Side-chain changes in an antibody against dihydroneopterin aldolase

The starting design is an antibody Fv modelled against dihydroneopterin aldolase from Archaeoglobi. Its heavy chain (HC) lies mostly across the target's strands, while its light chain (LC) meets a helix and the surface beside it.

Target: MICRACFELGIKLGALFHQFIGIPVGFENVDIVERAIESCVKLQPFVIDAKVEIVRDVLKRNISKFGYTTLSPEMLKAEVVVEVENVRVRGTLKWVEDMKYPYMNFEVISF

Starting design: VH: QVQLVQSGAEVKKPGASVKVSCKASGYAFTAYEMHWVRQAPGQGLEWMGYIYIEFRVTKYNEKFRGKATMTSDTSASTAYMELSSLRSDDTAVYYCARDAGIYDSLAYWGQGTTVTVSS VL: DIVMTQSPSTLSASVGDRVTITCKASQDIYTKLAWYQQKPGKAPKLLISDASTLESGVPSRFSGSGSGTEFTLTISSLQPDDFATYFCQQEEEGKYTFGQGTKLEIK

Co-folded model of the target and the binder:
Amino acid sequence: MICRACFELGIKLGALFHQFIGIPVGFENVDIVERAIESCVKLQPFVIDAKVEIVRDVLKRNISKFGYTTLSPEMLKAEVVVEVENVRVRGTLKWVEDMKYPYMNFEVISF
Amino acid sequence: QVQLVQSGAEVKKPGASVKVSCKASGYAFTAYEMHWVRQAPGQGLEWMGYIYIEFRVTKYNEKFRGKATMTSDTSASTAYMELSSLRSDDTAVYYCARDAGIYDSLAYWGQGTTVTVSS
Amino acid sequence: DIVMTQSPSTLSASVGDRVTITCKASQDIYTKLAWYQQKPGKAPKLLISDASTLESGVPSRFSGSGSGTEFTLTISSLQPDDFATYFCQQEEEGKYTFGQGTKLEIK
């Protein structure tokens, strides 16, 4: 069950990242986009919670002359909690600046 | 059941150094940042910096760059903060604190370590 | 650097009162604000993150609101356990800054 819960978590984090990178985002819609990503992830099997932050400082630096940009790995933070048969795992997605990499991490929190 | 247990109180003379430990339990030690916050007597909270344990990447408040050194020992699940060239105005309680993951807040705190620097 | 200014510095109130503590940022910090409670001789305790998200185990009489530069912590009905010092905290580019604190005292 632990292996299955971690596997499902990996699927959800990967889907979150690849499905939403590249969508238009700006200060006018960033709150809606955060809630929309959370809503989409929460619909999926085994997901019990999802929290998304689009980092405003990074968004501000990337805004074009047209007032928006595309969602990039540097600005996307997420936390997803998955439960499979009483095994609960939590995963995070965030940019690690020194690595220039969107790092995904996990933790088994109950079983 | 997340716990951060710090080393005991220290009394030091000016010019000495001190190394405060923070032993973590109840969570995946490498998955989080360990922050250090000081509180001088009767004063507010002052952020000193953090170490991201997985990669041992540090970020310091510029006030403490060259003064504080943050390290970790993954095998012992312990974070360290060392202060060099102590002065009397370094007298304070020093806290370790773990971040909250996605939100930039400090979810769990150690009990604090009192460092007293007196001549 | 971002300066976090709390008001009032000291607040006297009675059990059952509704109280509001304000934190102002020197620039737009969006919703990146946390609230902490600290009792004498104890470590701070996180109450609220991201301006309004209540931490697990924190009584529902605590609430936070605000965005941009002005934020409030509200305690809807004070209990004896709520007399403490309260701090706000923000983050920008990995750098953390605390407000100077608000001491909530029994009247």

Numbering is sequential along each chain; binder residues carry HC or LC, and all others are the target's. Every structure and effect here comes from a computational model's assessment of the interface, and none is measured. Each variant is compared with its parent, the best design so far.

LC E93, in CDR-L3, forms a salt bridge with R61 and lies near the like-charged D57. Is predicted binding impaired by LC E93Y?

Yes, severely. The model finds no reliable placement for the variant. Tyrosine cannot replace the salt bridge, which probably matters more than any repulsion from D57.

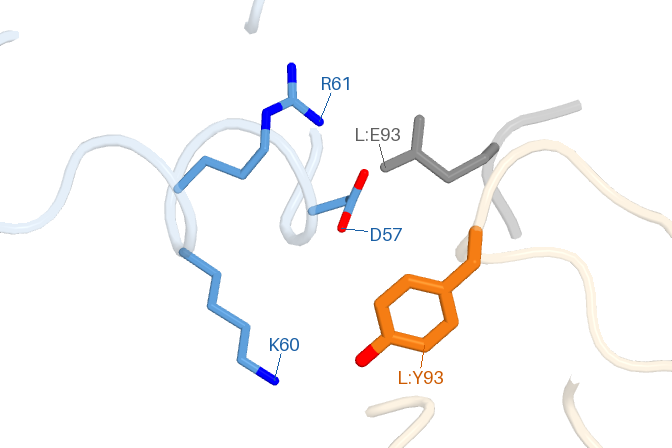
LC E93Y beside D57, K60 and R61, with the old side chain gray, the new one orange and target residues blue. In every panel, a dashed line is a polar contact in that particular model; the discussion ignores those that don't recur across predictions.

HC I102, in CDR-H3, rests on two stretches of strand, K51 to E53 and K77 to E79, with a backbone hydrogen bond to K77. Does HC I102Q make a better predicted binder?

No, a far worse one, with an uncertain pose. A polar amide may be a poor partner for the hydrocarbon stems of these mostly charged target residues.

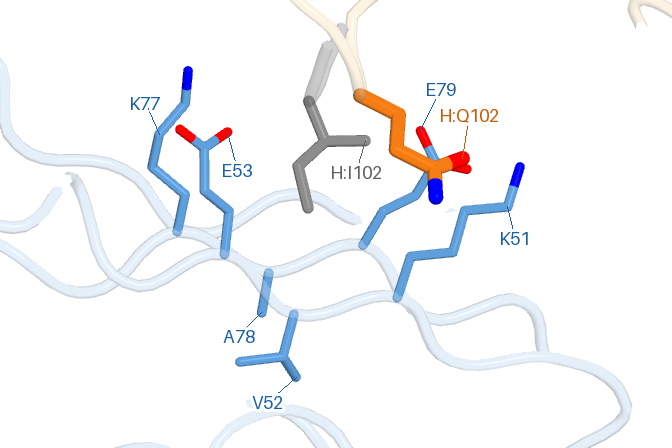
HC I102Q, laid onto the parent's pose, with K51 to E53 and K77 to E79.

LC K32, in CDR-L1, makes a salt bridge with E53. How would you characterise the effect of LC K32H?

Unfavourable: predicted binding suffers, and no dependable pose emerges. Histidine is shorter and mostly uncharged, so it probably cannot sustain the bridge.

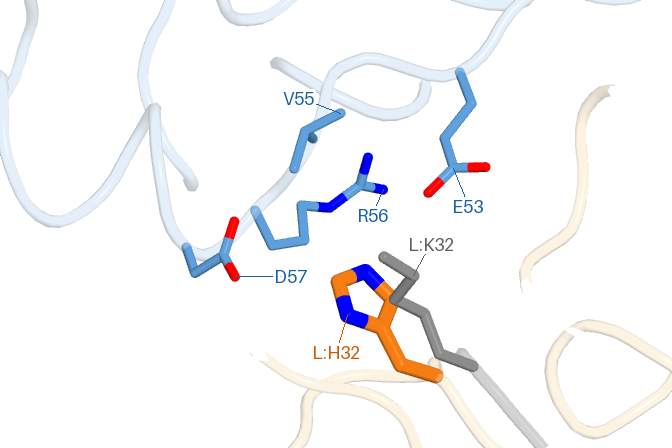
LC K32H with E53, V55, R56 and D57.

HC A31, in CDR-H1, only grazes N105. Say we introduce HC A31G: gain, loss, or no real change?

A large predicted loss, leaving the complex poorly defined. So slight a contact does not explain this, though glycine may make the loop too flexible.

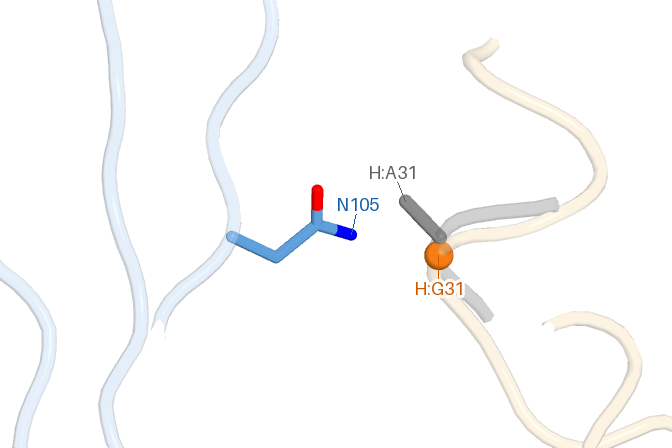
HC A31G beside N105.

HC I102T alters the isoleucine that spans the strands around V52 and A78. The claim is that variant and parent bind about equally. True or false?

False; the variant is predicted to bind far worse and cannot be placed with confidence. Threonine keeps isoleucine's branching but is smaller and polar. Taken with glutamine, it suggests that this site needs an ample nonpolar surface.

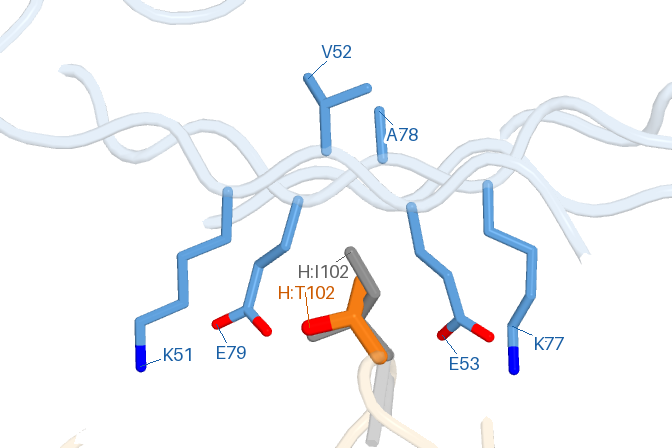
HC I102T with K51 to E53 and K77 to E79.

LC E92, in CDR-L3, holds its negative charge near D57 on the target's helix. Is binding preserved, improved, or reduced following LC E92I?

Improved, by prediction, and this variant becomes the parent. The isoleucine and LC Y30 both settle against D57, while LC K32 switches its salt bridge from E53 to D57. Removing a repelling charge probably lets the light chain fit the helix more closely.

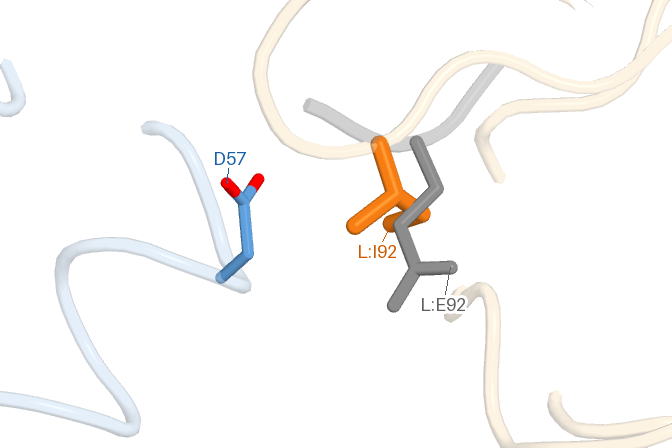
LC E92I beside D57.

HC G101, in CDR-H3, makes only glancing contact with K94. Is predicted binding impaired by HC G101D?

Yes, greatly, and the pose becomes unreliable. Despite the nearby lysine, there may be no room for aspartate, or the loop may need a backbone shape that favours glycine.

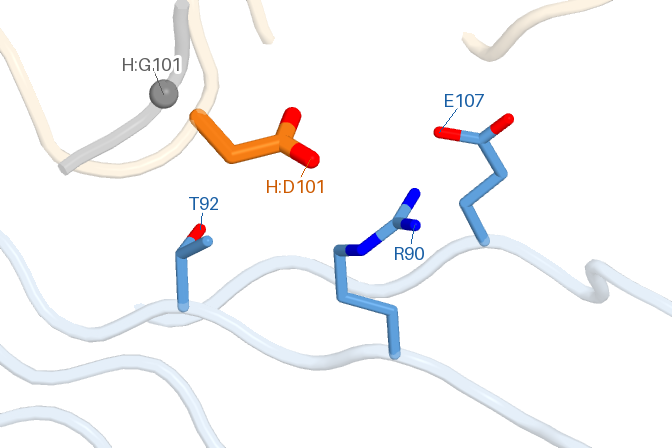
HC G101D with R90, T92 and E107.

HC Y27, in CDR-H1, just brushes E107. Does HC Y27T make a better predicted binder?

No, it is much the same, and the parent stays. Threonine hydrogen-bonds to the backbone of V108, and HC R98 gains a salt bridge with E107. Among other shifts, HC A28 loses its backbone hydrogen bond to E107 and LC K32 its bridge to D57, so gains and losses may cancel.

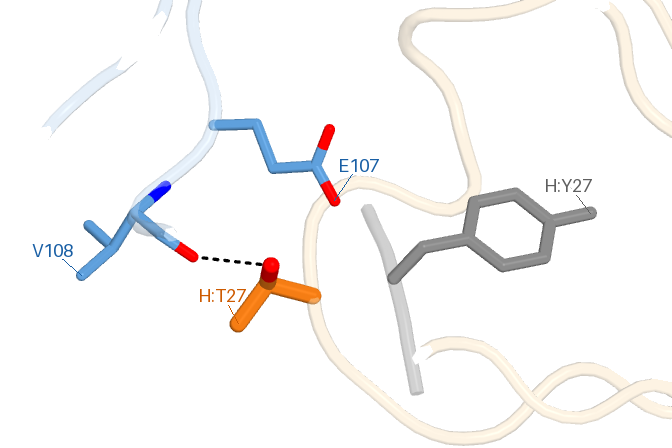
HC Y27T with E107 and V108.

HC I102 still lies across K51 to E53 and K77 to E79. How would you characterise the effect of HC I102F?

Strongly favourable: predicted binding improves greatly, and the change is carried forward. Phenylalanine touches the same residues and keeps the backbone hydrogen bond to K77, while LC K32 returns from D57 to E53. The broad nonpolar ring probably covers this patch more fully, which fits the losses with glutamine and threonine.

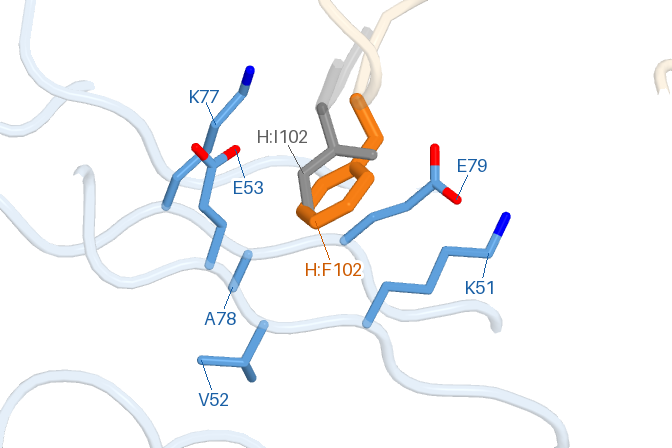
HC I102F with K51 to E53 and K77 to E79.

LC Y30, in CDR-L1, leans on F27 in a target loop and on R56 and D57 in the helix. Say we introduce LC Y30D: gain, loss, or no real change?

A large predicted loss. Aspartate keeps only the contact with R56. The missing ring is a likely cause, although a new negative charge near D57 could contribute.

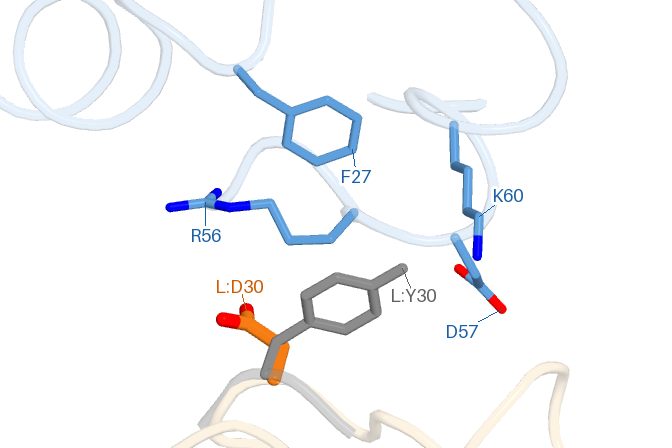
LC Y30D with F27, R56, D57 and K60.

LC Y30A replaces the same tyrosine, which lies against F27, R56 and D57, with a small neutral residue. True or false: variant and parent bind about equally?

False; modelled binding is far weaker. Alanine reaches only R56, and a new backbone hydrogen bond between LC E93 and D57 does not compensate. Since no charge is added, losing the tyrosine's packing appears sufficient to do the damage.

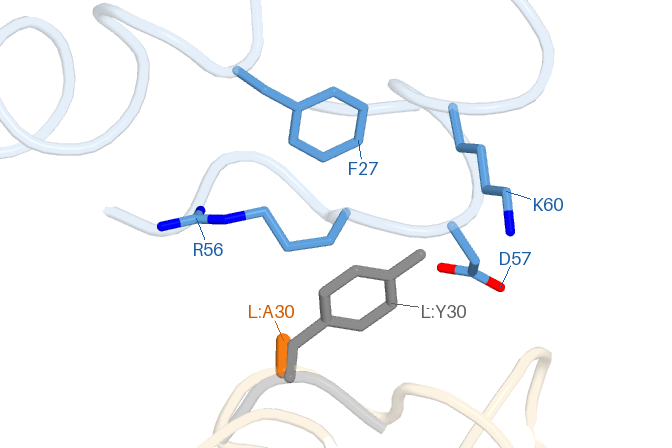
LC Y30A with F27, R56, D57 and K60.

HC F55, in CDR-H2, sits on the target's hydrophobic patch of V96, M99 and Y103. Is binding preserved, improved, or reduced following HC F55L?

Predicted binding is improved, making this the new parent. Leucine covers the same residues. Nearby, HC Y52 leaves V96 and hydrogen-bonds to N105, and a backbone hydrogen bond to N105 passes from HC A31 to HC T30. The smaller side chain may let both loops settle more comfortably.

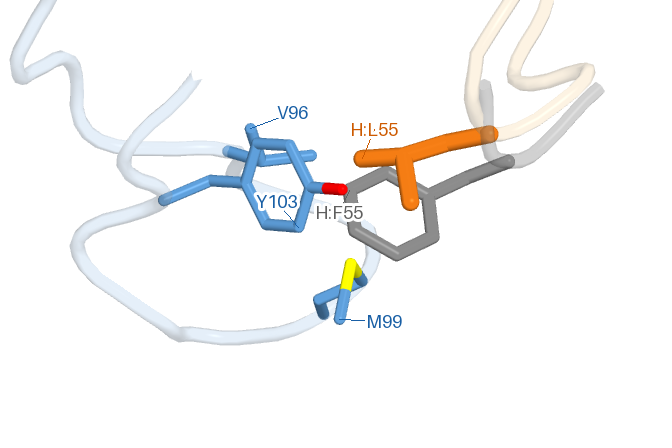
HC F55L with the target's V96, M99 and Y103.

HC Y52, also in CDR-H2, now touches the target's Y103 and hydrogen-bonds to N105. Is predicted binding impaired by HC Y52I?

No, it is roughly preserved, and the parent is retained. Isoleucine rests on V96 instead, HC V57 meets M99, and the backbone bond to N105 returns from HC T30 to HC A31. New nonpolar packing seems to offset the tyrosine's lost contacts.

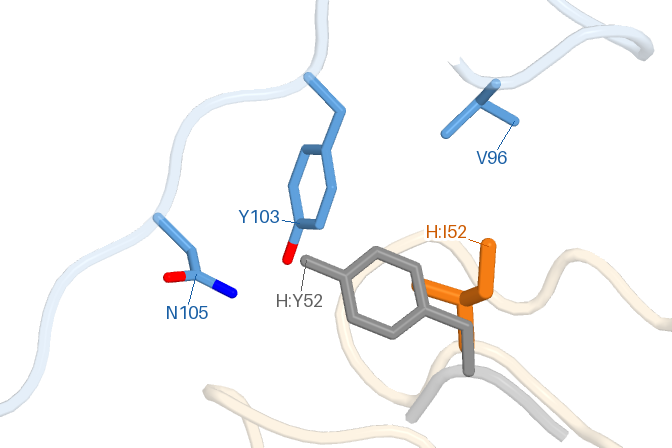
HC Y52I with the target's V96, Y103 and N105.

LC T53, in CDR-L2, has no consistent contact with the target. Does LC T53S make a better predicted binder?

No, it makes little difference and is not kept. Serine finds no lasting partner either, as might be expected of a conservative change outside the interface.

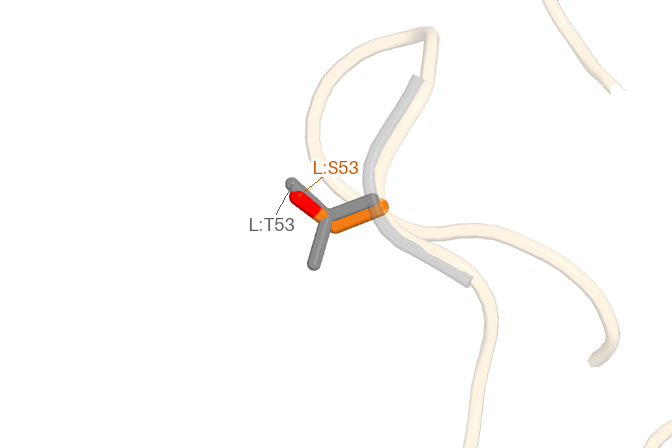
LC T53S, with no target residue near enough to be drawn.

LC Y30 still contacts F27, R56 and D57. How would you characterise the effect of LC Y30E?

Very unfavourable: predicted binding falls sharply. Glutamate touches R56 but loses F27 and brings its charge close to E53 and D57. LC E93 gains contact with D57, while HC F102 loses contact with E53. As with aspartate and alanine, the absent ring is probably the main problem, perhaps compounded here by repulsion.

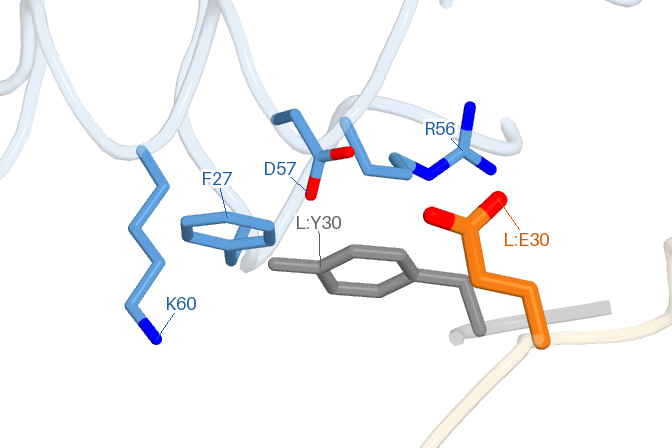
LC Y30E with F27, R56, D57 and K60.

The best design overall combines LC E92I, HC I102F and HC F55L. Its interface is confidently modelled, and it is predicted to bind far better than the starting design.

Final design: VH: QVQLVQSGAEVKKPGASVKVSCKASGYAFTAYEMHWVRQAPGQGLEWMGYIYIELRVTKYNEKFRGKATMTSDTSASTAYMELSSLRSDDTAVYYCARDAGFYDSLAYWGQGTTVTVSS VL: DIVMTQSPSTLSASVGDRVTITCKASQDIYTKLAWYQQKPGKAPKLLISDASTLESGVPSRFSGSGSGTEFTLTISSLQPDDFATYFCQQEIEGKYTFGQGTKLEIK

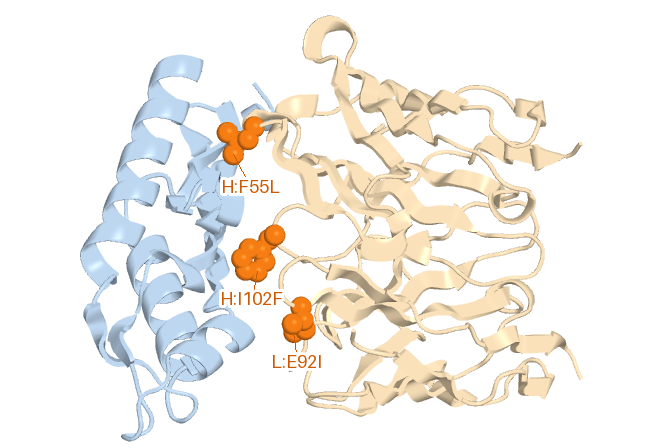
The final complex, with the target pale blue, the binder pale orange and the side chains that differ from the start as orange spheres.

Although this target surface is rich in charge, the predictions favour well-fitted nonpolar and aromatic side chains at key places. These are phenylalanine at HC 102 across the strands, tyrosine at LC 30 against F27 and the helix, isoleucine at LC 92 beside D57, and leucine in preference to phenylalanine at HC 55. They also favour keeping LC K32 paired with E53 and LC E93 with R61. Salt bridges from HC E33 to K94 and from HC D104 to K77 appear in the model too, but no variant tests them.

The predictions argue against polar replacements at HC 102, small or acidic residues at LC 30, and glutamate at LC 92. HC A31 and HC G101 look best left alone despite their slight contacts, whereas HC 27, HC 52 and LC 53 each tolerate the one alternative tried.